Mutating a nanobody against HisH

The target was the imidazole glycerol phosphate synthase subunit HisH from Methanopyri: MAVVEYGVGNLNSIYRAIKTVGHEPVITDDPEQVRAADAVVLPGVGHFGAAAERLKERGLDDAVLDGVGTVPVLGICLGMQLLMEESMEAPGVEGLGVFEGTCVRLPEGVKVPHMGWNEVRFECKLFEEFDGEMFYFVHSYRVSPENSKIVLGTTEYGEEFPSVIGDEKRRVYGTQFHPEKSGPIGLSLLEKVLEEG

The starting nanobody, numbered sequentially along its chain, was: QVQLVESGGGLVQSGDSLRLSCTASGRIRYIYVYGWYRQAPGKRRELVADIWNNGRTDYADSVKGRFTISRDNTKDTVYLQMNSLKPEDTAVYYCNAEDVRGGKEYWGKGTQVTVSS

Folding the sequences together gives this model.
């Protein structure tokens, strides 16, 4: 399975998390290794625009898209946001477009970034065992999908927002939280996506 | 942005074979699955067979063993080989494609298949 590297810093936490749940990760910026993988993890922190550009420069955007519908694909934090068509963080810059919609800043009246542990309410069979569990968040933007059918979980922080998105047919999922930093429950969710997603 | 053109329909007798073709054009780079659907008068449109980028194929129970879906990537064409046709196979057959981006679906205009007793 591949952890996509496109210049976003330290991937040690996700690497260790994947090993802990019994898989052998490869951190790679080689599109052909991503295409050959049996699962794809798109991690990320930082700026949407810079990340999208780096994916395109290396052909990793097409490599990730080639996995959608074929193997489990998981976007984490910024990686979740990159699954959208665009983001208000970087007007005019295209994301991967797996899901229609944009990303918007968290609302006025709350501390930004949203940093810390928060509850996720799941409304899908795949993740029902995790309903109401706590996960670790650190983000300033959140997805705003056009199609509510892709919303698999929600979190309250000044407003209710989609904290988990996905499509079981296309085998693609996104979490706004970091499952690799969310303790045993986070590891169990990560395992579930990689094995059953 | 994606155009699908079906061909190969017609009138045949029970037990005959027929081959449908669907040629795709336009922005087809991100199509991850092609499908054949059919709709008989007064019935819902139903999936007949699909073929995925990884080579996976699925079939409706009613056509298993009789129909085969395949593709030729050099011609951007998907085929449905229909053997041992029955009157209940009579329908308009539609080609469908789904784009990995947004899950957008594209449909052809359909081709009539009529199987007489």
């Amino acid at each position: 399975m591949a952890v996509v590297e496109y210049g976003v810093g330290n991937l040690n936490s996700i690497y260790r998390a994947i090993k802990t749940v019994g898989h052998e990760p490869v951190i790679t910026d080689d599109p052909e290794q991503v295409r050959a993988a049996d699962a794809v993890v798109l991690p990320g922190v930082g700026h949407f625009g810079a990340a999208a550009e780096r994916l395109k420069e290396r052909g990793l955007d097409d490599a990730v898209l080639d996995g959608v519908g074929t193997v489990p694909v998981l976007g984490i934090c910024l990686g979740m946001q990159l699954l959208m068509e665009e983001s208000m963080e970087a007007p005019g810059v295209e994301g991967l477009g797996v899901f229609e919609g944009t990303c918007v800043r968290l609302p006025e009246g709350v501390k930004v970034p949203h940093m810390g542990w928060n509850e996720v309410r799941f409304e899908c069979k795949l993740f029902e065992e995790f309903d109401g569990e706590m996960f670790y968040f650190v983000h300033s933007y959140r997805v705003s999908p056009e199609n509510s059918k892709i919303v698999l979980g929600t979190t309250e922080y000044g407003e209710e927002f989609p904290s988990v998105i996905g499509d079981e047919k296309r085998r693609v999922y996104g979490t706004q939280f970091h499952p690799e930093k969310s303790g045993p429950i986070g590891l169990s969710l990560l395992e579930k996506v990689l094995e059953e997603g | 942005q994606v155009q699908l053109v079906e061909s190969g329909g017609g009138l045949v007798q029970s037990g005959d074979s027929l081959r449908l073709s669907c040629t795709a054009s336009g922005r087809i780079r991100y199509i991850y699955v092609y499908g054949w659907y059919r709709q008989a008068p007064g019935k819902r449109r139903e999936l007949v067979a699909d073929i995925w980028n990884n080579g996976r194929t699925d079939y409706a129970d009613s056509v298993k063993g009789r129909f085969t879906i395949s593709r030729d990537n050099t011609k951007d064409t998907v085929y449905l080989q229909m053997n041992s046709l029955k009157p209940e196979d009579t329908a308009v057959y539609y080609c469908n494609a789904e784009d990995v981006r947004g899950g957008k679906e594209y449909w052809g205009k359909g081709t009539q298949v009529t199987v007489s007793s």

All structures and outcomes here came from computational prediction, and none was measured in an experiment.

1. The first variant carried Y32R in CDR1, where the tyrosine had rested against the target's loop residues G69 and R170. The mutation was computed to be strongly unfavorable, and the nanobody could no longer be placed on the target with confidence. Arginine probably lost the flat packing surface of the ring while bringing a positive charge toward the target's R170 and K169.

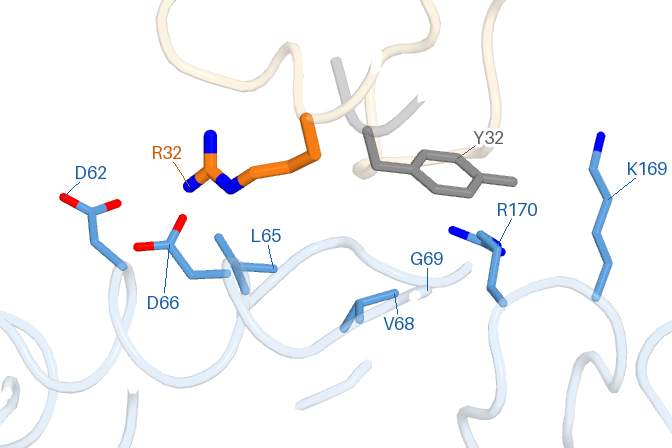
Y32R near target G69, K169 and R170, with the old side chain in gray, the new one in orange and target residues in blue. In every panel, a dashed line is a polar contact in that particular model; only those that persist from model to model count as bonds in the text.

2. K104R exchanged one basic residue for another in CDR3, at a lysine that had no consistent contact with the target. It was predicted to be neutral. The arginine only grazed the target's E100, apparently too little to matter, and the starting design remained the parent sequence.

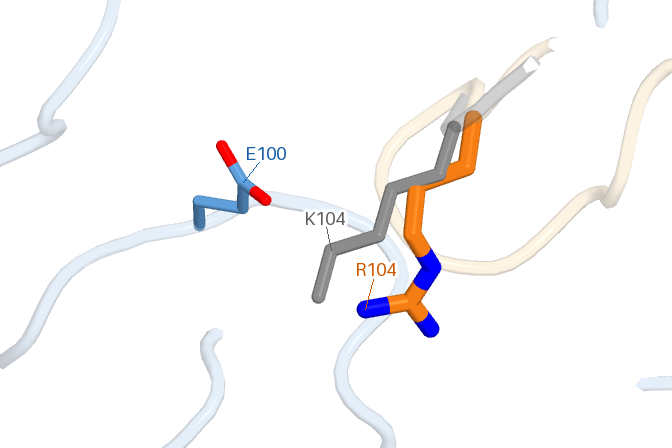
K104R with target residue E100.

3. R101 in CDR3 lay against G97 in a target loop, and R101Y put an aromatic ring in its place. This was predicted to diminish binding sharply. No reliable bound arrangement emerged, so the new contacts could not be read, but a rigid, uncharged ring may have been a poor substitute for a flexible, basic chain.

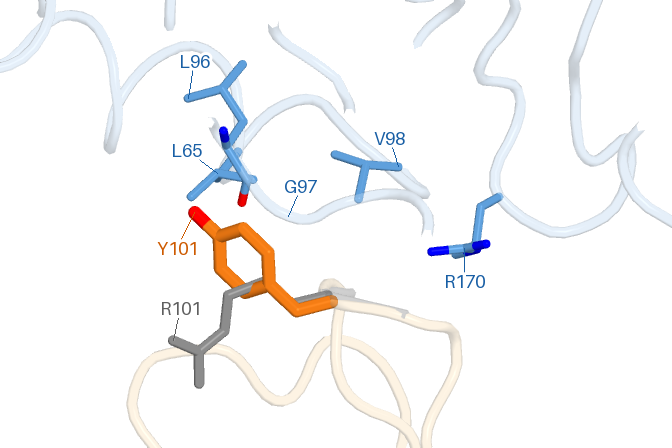
R101Y, overlaid on the parent's pose, with target L65, G97, V98 and R170.

4. R101S replaced the same arginine, and its contact with target G97, with a small polar residue. The variant was predicted to be highly deleterious, and its position on the target was again uncertain. Since a small side chain fared as badly as a large one, the bulk of tyrosine was unlikely to be the whole explanation. Both mutations had removed a long aliphatic stem and a positive charge.

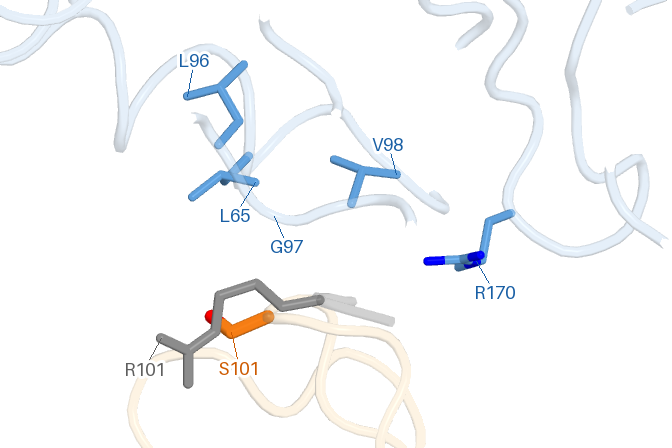
R101S, superimposed on the parent's pose, with target L65, G97, V98 and R170.

5. With R101K, the arginine lying on target G97 became a lysine. The mutation was computed to be favorable, and this variant became the parent sequence. Lysine preserved the contact with G97, consistent with a need for a long, flexible, basic residue here. Its slimmer tip may have fitted more easily, although the contacts did not show why it surpassed arginine.

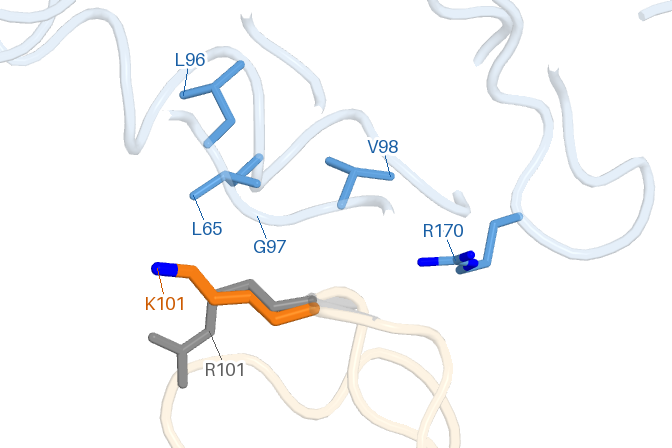
R101K beside target L65, L96, G97, V98 and R170.

6. G103D added an acidic side chain to CDR3 at a glycine that only brushed the target's V98 and R170. The change was predicted to diminish binding, and it was dropped. The aspartate made marginal contact with target N147, and the nanobody's E98 stopped packing against target K169. Glycine permits backbone angles that other residues resist, so the substitution may have disturbed the shape of the loop.

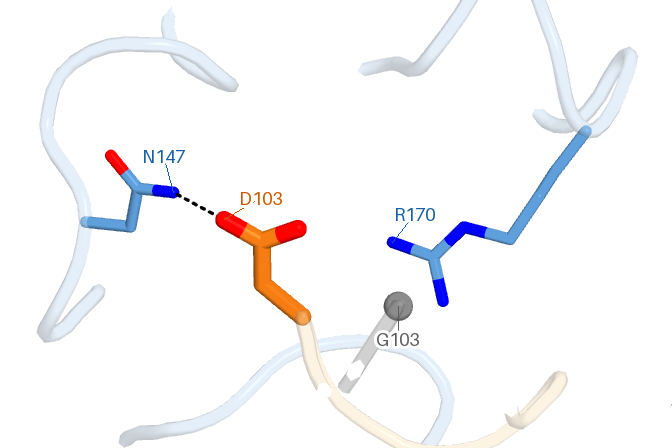
G103D with target N147 and R170.

7. K101T substituted a short, beta-branched residue for the lysine now resting on target G97. It was computed to be very unfavorable, leaving no trustworthy model of the complex. Threonine thus joined serine and tyrosine, suggesting that this position needed the reach of lysine or arginine, their charge, or both.

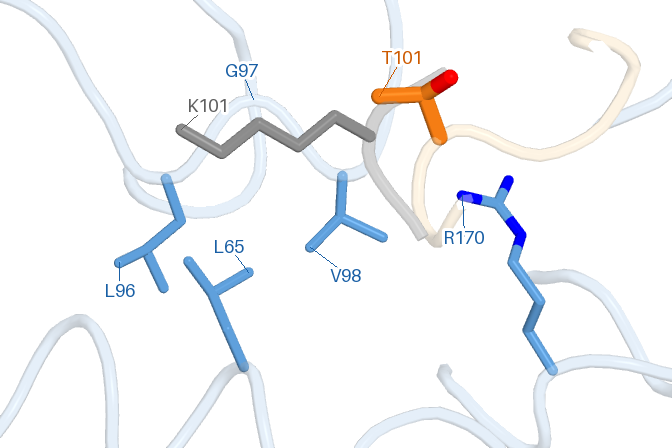
K101T, laid onto the parent's pose, with target L65, G97, V98 and R170.

8. K104R was tried again, now in the R101K parent, where the nanobody's K104 formed a salt bridge with the target's E100. The predicted effect on binding was negligible, and the lysine stayed. Arginine maintained the salt bridge, and Y30 in CDR1 picked up a packing contact with target D62. Either basic side chain seemed able to serve the glutamate equally well.

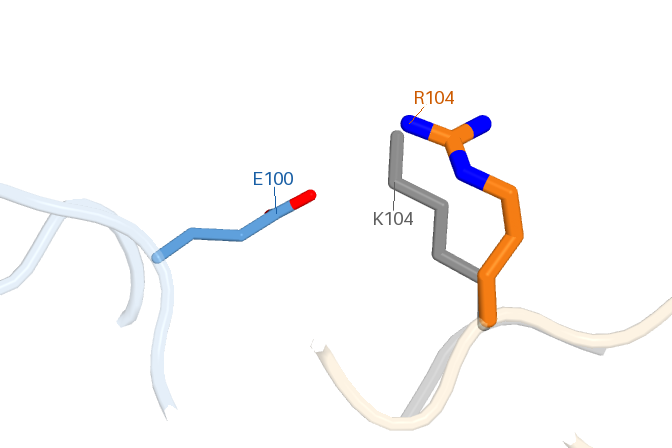
K104R and target E100, in the R101K background.

9. Y32Q placed a neutral amide where the CDR1 tyrosine had covered target G69 and R170. A large loss of binding was predicted. Glutamine still lay against R170 but no longer against G69, and in CDR3 both the packing of E98 on target K169 and the salt bridge from K104 to target E100 disappeared. Because an uncharged replacement also fared badly, repulsion alone was an unlikely account of Y32R. The shared loss was the ring, which probably helped seat the neighboring loop as well as making its own contacts.

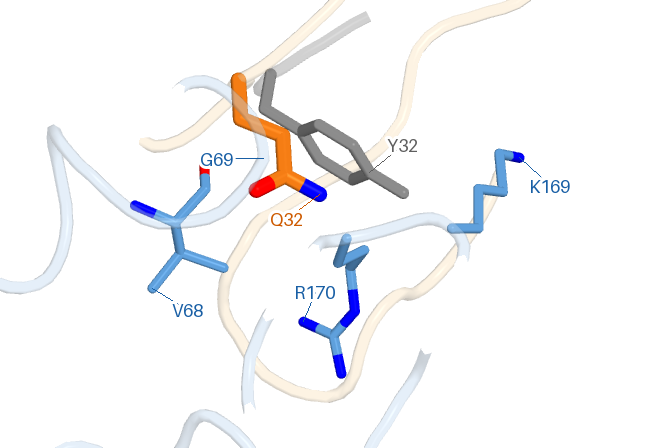
Y32Q with target V68, G69, K169 and R170.

10. K104N shortened and neutralized the CDR3 lysine that paired with target E100. The variant was predicted to be deleterious and was set aside. Asparagine hardly reached the glutamate and could not form a salt bridge. Together with the tolerance for arginine, this suggested that a long, positively charged side chain was useful here in this parent.

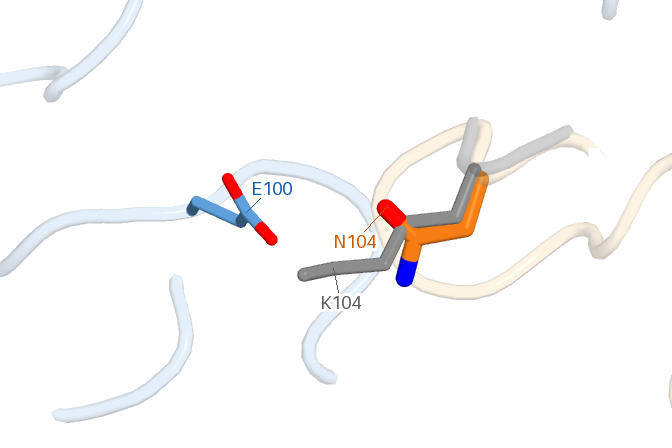
K104N alongside target E100.

11. In CDR2, W52 leaned on the target's G69 and K169, and W52F reduced its indole to a phenyl ring. This was predicted to boost binding, and it joined R101K in the parent sequence. The phenylalanine touched both target residues only lightly, and the salt bridge between the nanobody's K104 and target E100 was lost, so the contacts did not explain the gain. The smaller ring may have let the rest of the interface settle better.

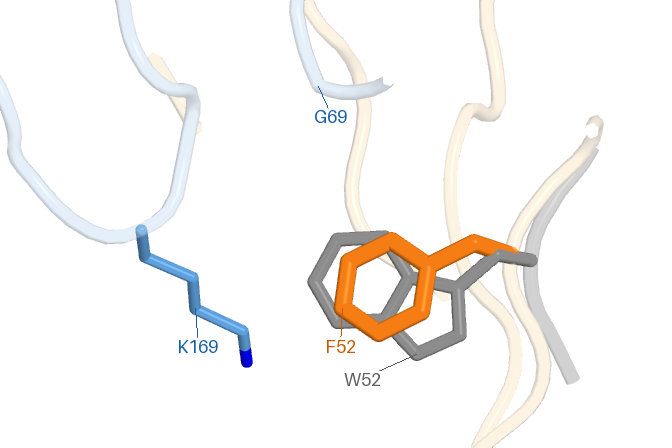
W52F next to target G69 and K169.

12. R29F changed a CDR1 arginine that formed salt bridges with D62 and D66 on a target helix, while also sitting near the like-charged R35 of the target. The mutation was computed to be unfavorable and was not retained. Phenylalanine packed against D62 but could pair with neither aspartate. The salt bridges were apparently worth more than this packing and any relief of repulsion from R35.

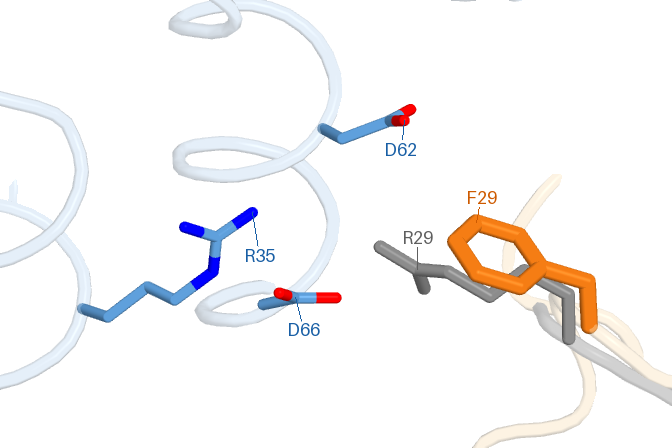
R29F with target R35, D62 and D66.

13. D50E lengthened by one methylene a CDR2 aspartate that had no persistent contact with the target. It was predicted to be beneficial, and the parent sequence now carried D50E, W52F and R101K. The glutamate formed a salt bridge with target K169, which also paired with the nanobody's E98. Since the charge was unchanged, the gain most likely came from the extra reach.

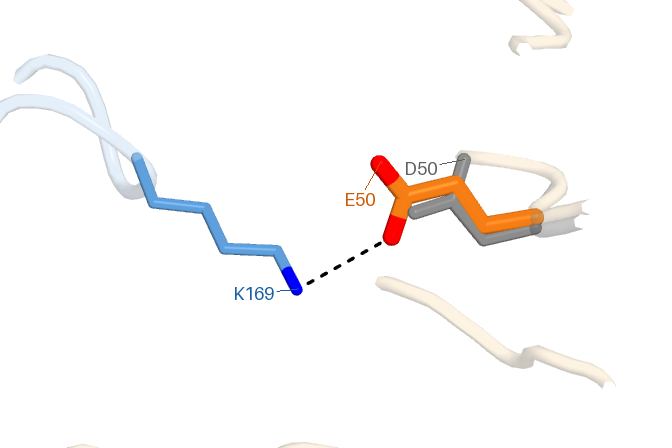
D50E and target K169.

14. V100P introduced proline into CDR3, at a valine that sat against target V68 and made a backbone hydrogen bond to target R170. The result was computed to be strongly unfavorable. Proline kept both interactions, and the nanobody's K101 gained contact with target L65. Farther away, however, R29 in CDR1 lost its salt bridge to target D62, and N54 in CDR2 came away from target T70. The constrained backbone may have shifted the whole nanobody on the surface, even though the local contacts looked intact.

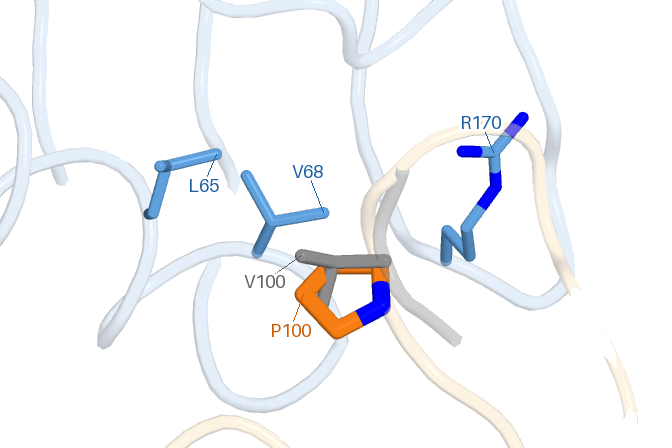
V100P among target L65, V68 and R170.

15. R29N put a short, neutral side chain in place of the CDR1 arginine that bridged target D62 and D66 near R35. It was predicted to diminish binding severely. Asparagine made no stable contact with the target. Both replacements at this position had given up the salt bridges, and phenylalanine may have cost less because it at least kept some packing on D62.

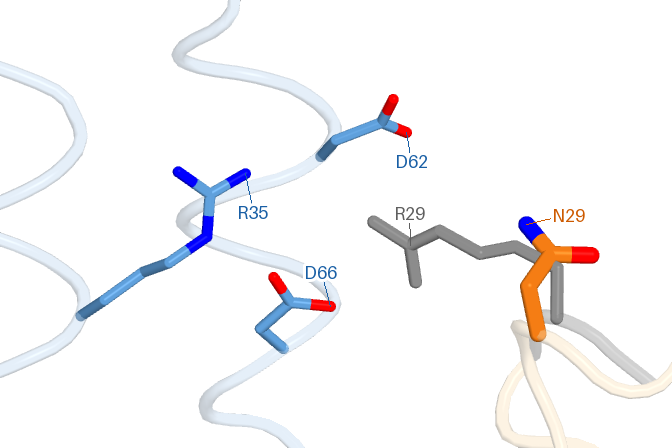
R29N with target R35, D62 and D66.

16. N54Y enlarged a CDR2 asparagine that rested on the target's loop residue T70. The variant was predicted to be deleterious, so the parent sequence was unchanged. Tyrosine contacted target G69 as well as T70, and the contacts gave no clear reason for the decline. As at position 52, more aromatic surface against this loop did not bring a better prediction.

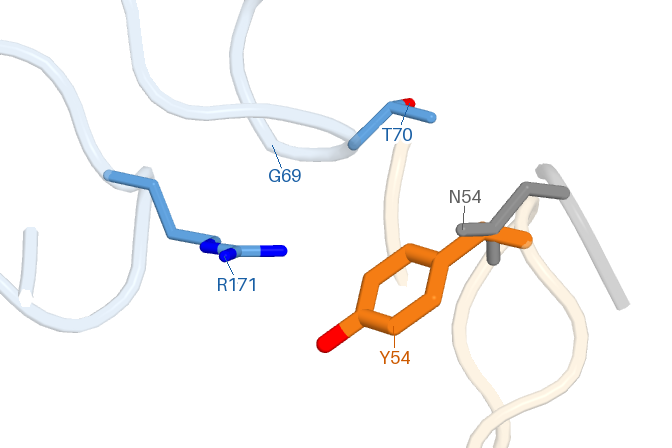
N54Y near target G69, T70 and R171.

The best design combined D50E, W52F and R101K. It had a confidently modelled interface and was predicted to bind far better than the starting nanobody.

Its sequence was: QVQLVESGGGLVQSGDSLRLSCTASGRIRYIYVYGWYRQAPGKRRELVAEIFNNGRTDYADSVKGRFTISRDNTKDTVYLQMNSLKPEDTAVYYCNAEDVKGGKEYWGKGTQVTVSS

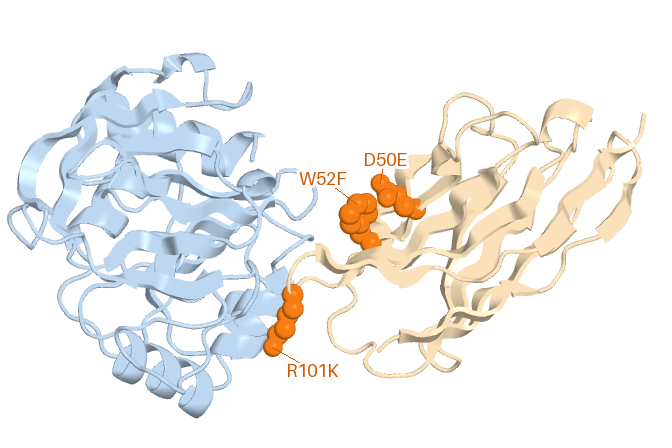
The final complex, with the target in pale blue, the nanobody in pale orange and the side chains that differ from the start as orange spheres.

Overall, the predictions favored a binder that met the target's charged residues with side chains long enough to reach them. On the nanobody, that meant arginine at 29 for the helical D62 and D66, and glutamate at 50 joining E98 on the target's K169. They also favored tyrosine at 32 over target G69 and R170, and a long, basic residue at 101 along target G97, with lysine ahead of arginine. Position 104 accepted lysine or arginine, although its salt bridge to target E100 was absent from the final model.

Around these, the nanobody's Y30 hydrogen-bonded to target D62 and packed on L65, V100 engaged target V68 and R170, and G102 made backbone hydrogen bonds with target G97 and V98. Of these, only V100 was mutated. The nanobody's R56 lay close to the like-charged target R171, and was also untested.

The predictions argued against replacing the ring at 32 with arginine or glutamine, removing the positive charge at 29, 101 or 104, and placing proline at 100 or aspartate at 103 in CDR3. In CDR2 they favored the smaller option beside the target's G69 and T70: phenylalanine over tryptophan at 52, and asparagine over tyrosine at 54.